Biochemist: How does a nanobody grip a surface that mixes oily side chains with charges of both signs? That is the problem posed by this site on a bacterial glyoxalase-like domain protein.

The target sequence is: MIRLDHIGFVTKDIESLAGVFKALGISDITEPIENPSQKVAASFANVGDKEDVYVEILEPTRDDSPISKFLEKQGGGLHHLCFEVDNIEKTSEDLVAKGFKMIVPPEDCGAYDKNLKRDCSGITKIAFFIAADRFLVELIEKGR

The starting nanobody is: EVQLVESGGGLVQAGGSLRLSCVASGITIADSTLAWYRQPPGNERDWVATINPDRTYVADSVKGRFTVSRDNAKNTLYLQMNSLEPEDTATYYCWDFDEDIWGQGTLVTVSS

Predicted starting complex, target first:
Amino acid sequence: MIRLDHIGFVTKDIESLAGVFKALGISDITEPIENPSQKVAASFANVGDKEDVYVEILEPTRDDSPISKFLEKQGGGLHHLCFEVDNIEKTSEDLVAKGFKMIVPPEDCGAYDKNLKRDCSGITKIAFFIAADRFLVELIEKGR
Amino acid sequence: EVQLVESGGGLVQAGGSLRLSCVASGITIADSTLAWYRQPPGNERDWVATINPDRTYVADSVKGRFTVSRDNAKNTLYLQMNSLEPEDTATYYCWDFDEDIWGQGTLVTVSS
């Protein structure tokens, strides 16, 4: 099955945006954790209650971060949707066959597990695609 | 205006090597995410490689044989193709993520 896992939102200031969610009554917000390899810091705000659907609040930690160009051009905002899938390799192959443009093939992403403090032995994997109208899609297969 | 122009394609014998170039204008390759795709005759476009400021990614089917790189001073993306096989015959395209722009393609034919 496929489900929405999180929405990526890029900002200049995690604390400021987290404050908006707190004002809306959302208290389940993780502390910012840096991902040095991606040059970002991220917090996750649980907006799905028991369904665990998050807003991933992203701030660049360096001027050469991959999201710095997005900030420069857009000023911040909604960046991507991430869908949880059962088999990221198979789903990625299917999307490419259907004409989606793969940006990042399935690769290990321990940062998700660290941010959400997941107790799992398997490695979480992610992949990135772009669809029509510049719709940036992330896939995630959670480690177990 | 963003433009990508591929070159370096041609006819090459199996086992040979070829380097493709993609010259960019209107963007700065140093801070861009770019990819190589290929379209074999009569087939759909396949992903070959991606490069962004931090990392490179290469498809399993060409891993160890193809290398993606760039020259920031020339604003040019490269695909070095070694140990070419007939199955590598395709039109090769470069693609820019930010602008969603393709080049015109360069044909590579690998003879057996």

Structural biologist: Every structure and outcome here reflects a model's prediction rather than a laboratory measurement. Numbering runs sequentially along each chain, not by an antibody scheme, and replacements are always in the binder.

Biochemist: Is a candidate with D to T at position 54, R to K at 55, F to D at 97 and D to I at 100 tighter or looser?

Structural biologist: Looser, by prediction, with no reliable pose. Originally D54, R55 and D100 pair with the target's K39, E107 and K101, while F97 rests on its I103 and I130. Putting charge against those isoleucines may be costly, but no replacement is isolated.

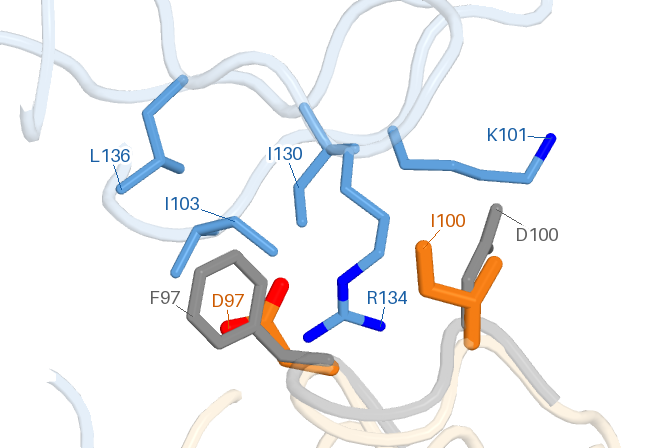
F to D at 97 and D to I at 100 near target K101, I103, I130 and R134, with old side chains gray, new ones orange and target residues blue. Throughout, dashed lines are the polar contacts of just the one model drawn; some don't hold up in repeat predictions, and the text doesn't count them.

Biochemist: What does D to S at position 31 do?

Structural biologist: Predicted binding holds steady. A backbone hydrogen bond between this CDR1 residue and target K69 fades to a glancing contact, and binder R55 loses its bond to target S37. Neither seems essential.

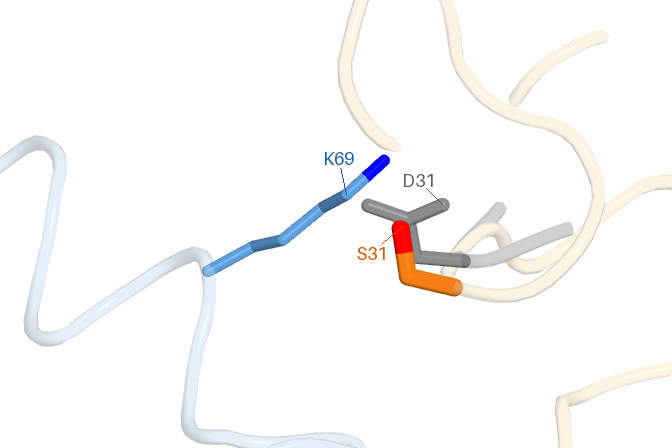
D to S at 31 beside target K69.

Biochemist: With D to N at position 31, Y to L at 57, F to Y at 97 and E to N at 99, would binding strengthen?

Structural biologist: No, it is predicted to weaken, and the placement becomes uncertain. Leucine removes the CDR2 ring lying across target V104, P105 and E107, along with its hydrogen bond to E107. That is one possible cause among several.

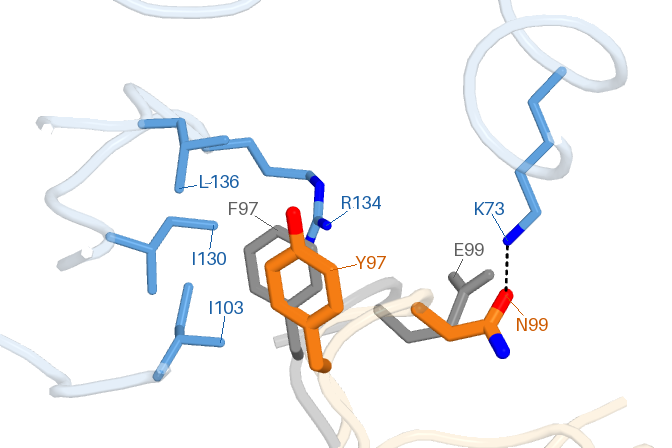
F to Y at 97 and E to N at 99 near target K73, I103, I130 and R134.

Biochemist: Might F to Y at position 97 alone bind more poorly?

Structural biologist: No, similar binding is expected. This CDR3 ring still covers target I103 and I130, and the backbone still bonds to target R134. The hydroxyl appears merely tolerated.

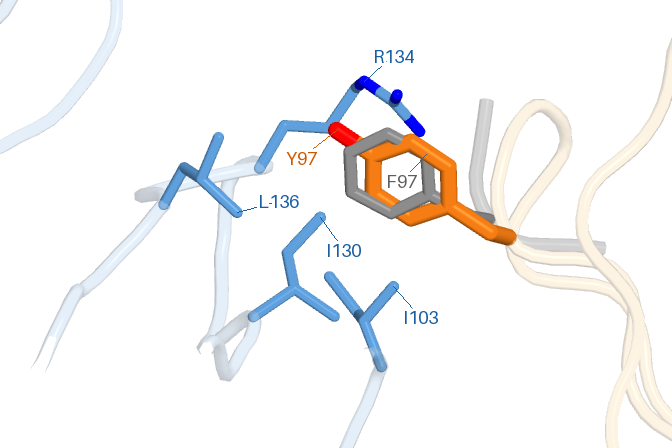
F to Y at 97 beside target I103, I130, R134 and L136.

Biochemist: Do D to V at position 31, T to N at 33, Y to G at 57 and D to G at 100 make a better binder?

Structural biologist: No, a worse one in the model, without a dependable pose. The glycines remove Y57's ring and D100's salt bridge to target K101, and either loss could contribute.

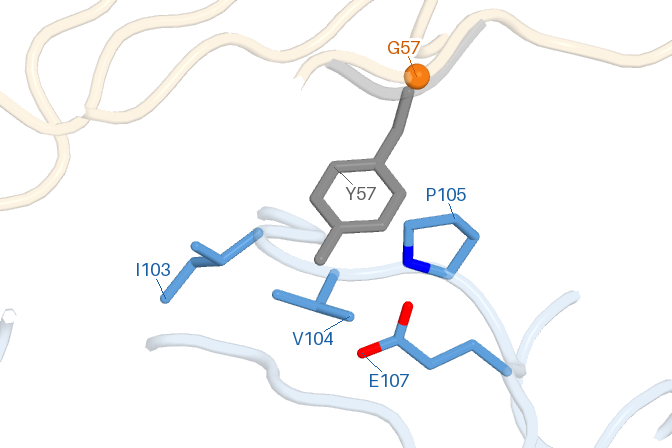
Y to G at 57 near target V104, P105 and E107, with the variant laid onto the earlier design's pose.

Biochemist: How would you characterise S to D at position 32?

Structural biologist: Unchanged predicted binding. Where serine only grazes target K69, aspartate forms a salt bridge. However, binder D31 and D98 lose their bonds to that lysine, so it seems simply to swap partners. The starting nanobody remains the best design so far.

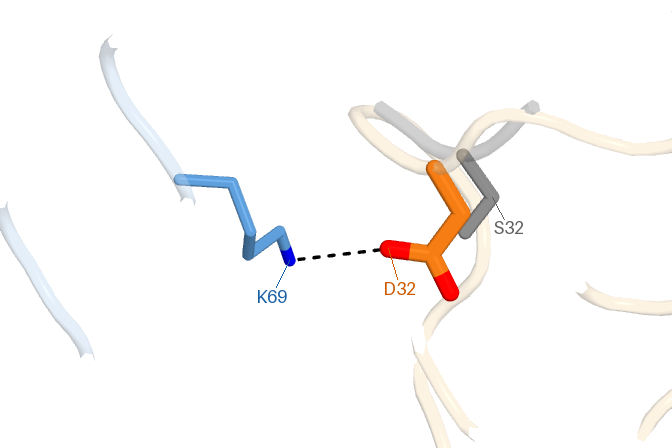
S to D at 32 beside target K69.

Biochemist: Take A to R at position 30, D to S at 31, N to I at 52 and F to Y at 97. Tighter or looser?

Structural biologist: Much tighter, as predicted, and all four carry forward. Positions 30 and 52 have no stable contact beforehand. Now R30 forms a salt bridge with target D64, S31 nestles against that aspartate, and I52 meets the nonpolar ring of target P66. Y97 keeps its isoleucine contacts, while binder D98 gives up bonds to target K69 and R134. Since the replacements at 31 and 97 are neutral alone, I suspect R30 and I52, though neither is isolated.

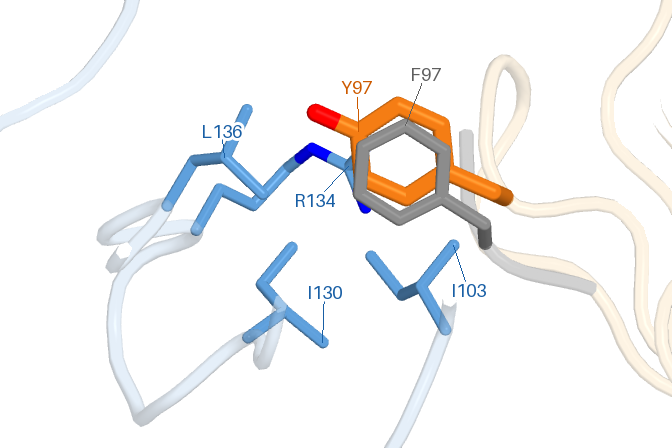
F to Y at 97, one of this candidate's replacements, beside target I103, I130 and R134.

Biochemist: On that design, what does R to E at position 55 do?

Structural biologist: It strengthens predicted binding and is kept. Yet the salt bridge to target E107 disappears, as does binder Y57's hydrogen bond to it, and the glutamate only brushes target S37 and Q38. These contacts don't explain the gain.

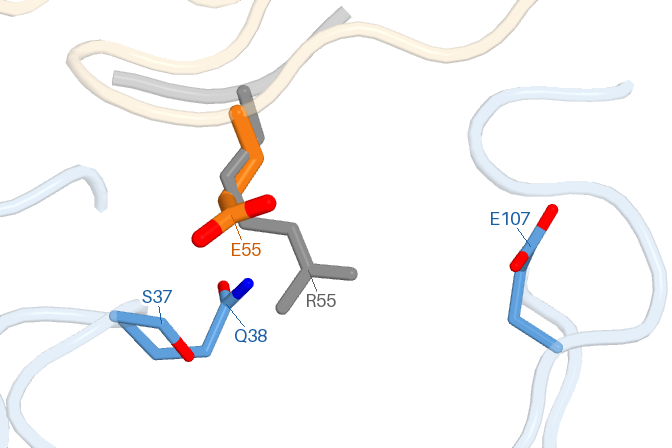
R to E at 55 near target S37, Q38 and E107.

Biochemist: If it also carried T to S at position 28 and P to G at 53, would binding strengthen?

Structural biologist: Yes, in the model, making this the best design so far. S28 preserves threonine's backbone bond to target K69. Glycine gives up proline's packing on target P66, but binder I52 and D54 gain backbone hydrogen bonds to target Q38 and S37. A more flexible CDR2 may settle closer to that loop, although the serine could also contribute.

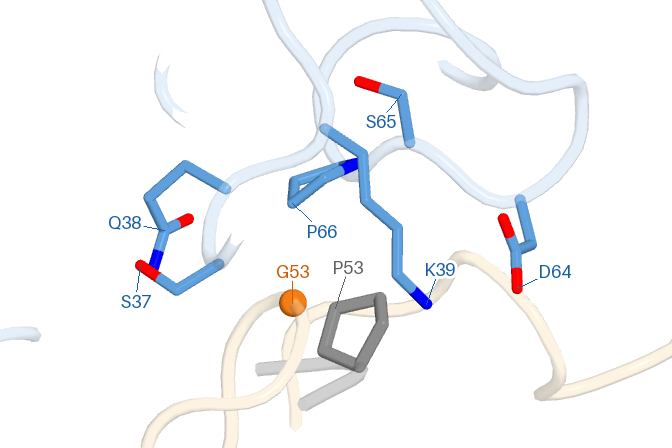
P to G at 53 near target S37, Q38, K39 and P66.

Biochemist: Might Y to F at position 57 bind more poorly?

Structural biologist: No, binding should be similar by prediction, and tyrosine stays. Either ring covers target V104, P105 and E107, suggesting the hydroxyl is dispensable.

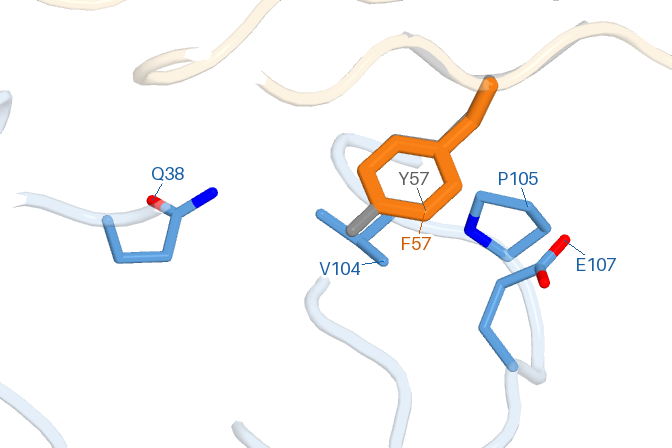
Y to F at 57 beside target V104, P105 and E107.

Biochemist: Do S to W at position 32, T to L at 50, G to L at 53 and Y to K at 57 make a better binder?

Structural biologist: No, a far worse one is predicted. The pose shifts as W32 lodges against target P66, I103 and V104, and L53 against target Q38, K39 and P66. L50 cannot make threonine's hydrogen bond to the target's I103 backbone, K57 retains only target P105, and binder R30 loses target D63 and D64. The added bulk may displace better contacts.

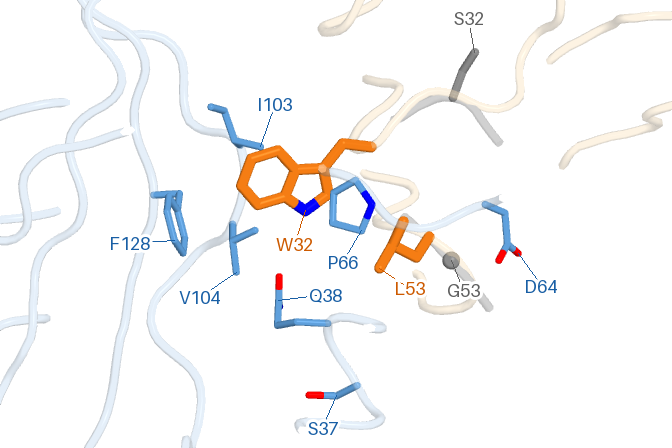
S to W at 32 and G to L at 53 near target Q38, P66, I103 and V104, with the old binder laid onto the new pose.

Biochemist: Characterise G to D at position 53 with Y to S at 57.

Structural biologist: Severely impaired predicted binding, with no trustworthy pose. Aspartate may crowd the turn near target S37 and Q38, while serine is too small to cover target V104 and P105. Their effects can't be separated.

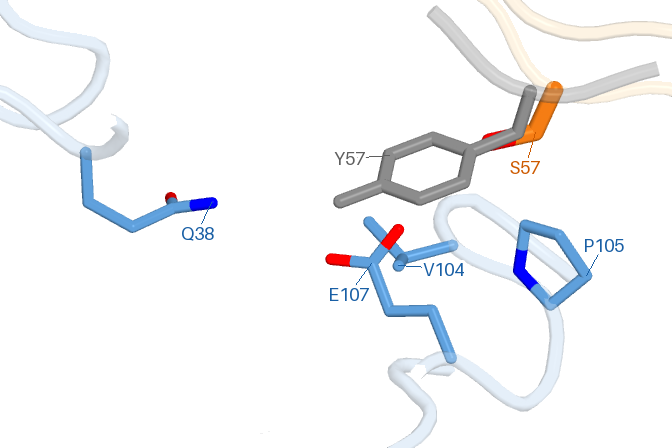
Y to S at 57 near target V104, P105 and E107.

Biochemist: And R to S at position 30, G to A at 53, E to D at 55 and D to T at 98: tighter or looser?

Structural biologist: Far looser in the prediction. S30 forfeits arginine's salt bridge, by now with target D63, and T98 loses a backbone bond to target K73. A53 adds packing on target Q38, K39 and P66, and D55 bonds to target S37 and Q38, apparently without compensating.

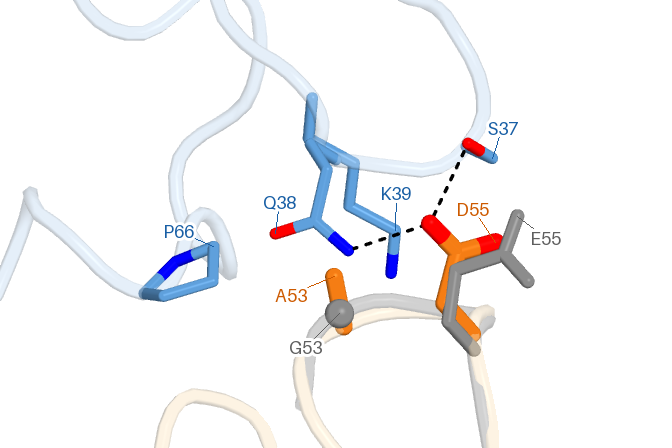
G to A at 53 and E to D at 55 near target S37, Q38, K39 and P66.

Biochemist: What does E to N at position 55 do?

Structural biologist: Nothing notable to predicted binding, so glutamate stays. Both hydrogen-bond to target S37, which suggests negative charge is unnecessary here.

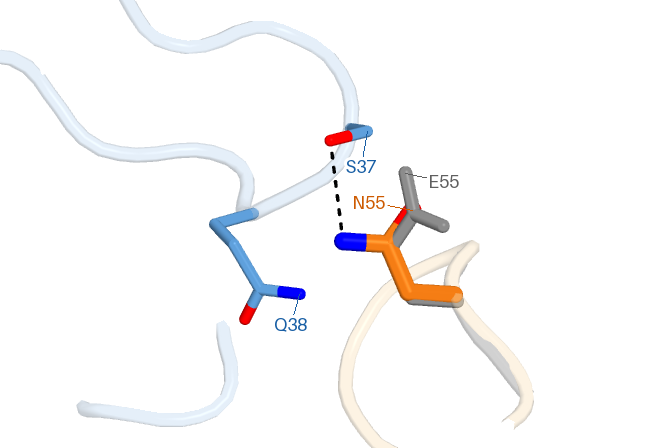
E to N at 55 beside target S37 and Q38.

Biochemist: With Y to W at position 97, would binding strengthen?

Structural biologist: No, it is expected to weaken. Tryptophan keeps the contacts with target I103, I130 and R134 and also reaches target L136. Nothing lost explains the decline, though the larger ring may fit less comfortably.

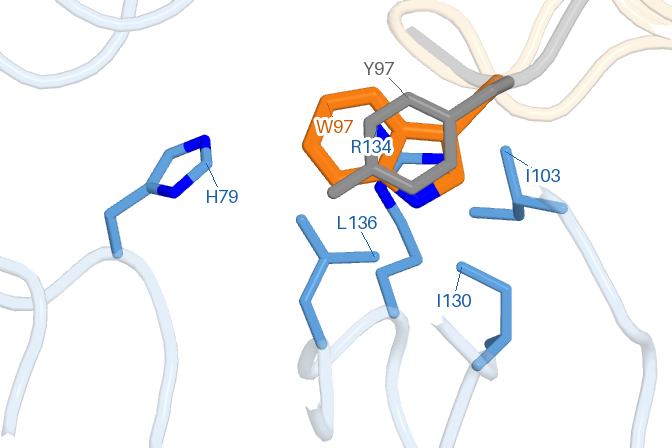
Y to W at 97 beside target I103, I130, R134 and L136.

Biochemist: Which design is best overall?

Structural biologist: The one with S28, R30, S31, I52, G53, E55 and Y97, confidently placed and predicted to bind far better than the start.

Its sequence is: EVQLVESGGGLVQAGGSLRLSCVASGISIRSSTLAWYRQPPGNERDWVATIIGDETYVADSVKGRFTVSRDNAKNTLYLQMNSLEPEDTATYYCWDYDEDIWGQGTLVTVSS

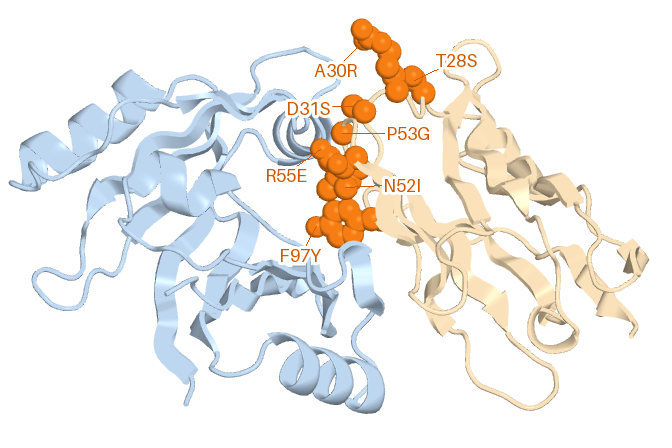
The whole final complex, with the target pale blue, the binder pale orange and side chains that differ from the start as orange spheres.

Biochemist: So what does this target want?

Structural biologist: The predictions favor an aromatic core: binder W95 and a tyrosine or phenylalanine at 97 over target I103 and I130, and either ring at 57 over target V104 and P105. Framework Y37, W47 and W102, with T50 in CDR2, also hold the target's K101 to P105 stretch, though their individual worth is untested.

Around that core, they favor arginine at 30 facing target D63 and D64, isoleucine at 52 against target P66, glycine at 53, and glutamate or asparagine at 55. Binder D54, E99 and D100 supply acidic partners for target K39, K73 and R134.

They disfavor tryptophan at 97 and, on the evidence of combined replacements only, losing the ring at 57 or enlarging G53. Extra contacts alone do not ensure better predicted binding.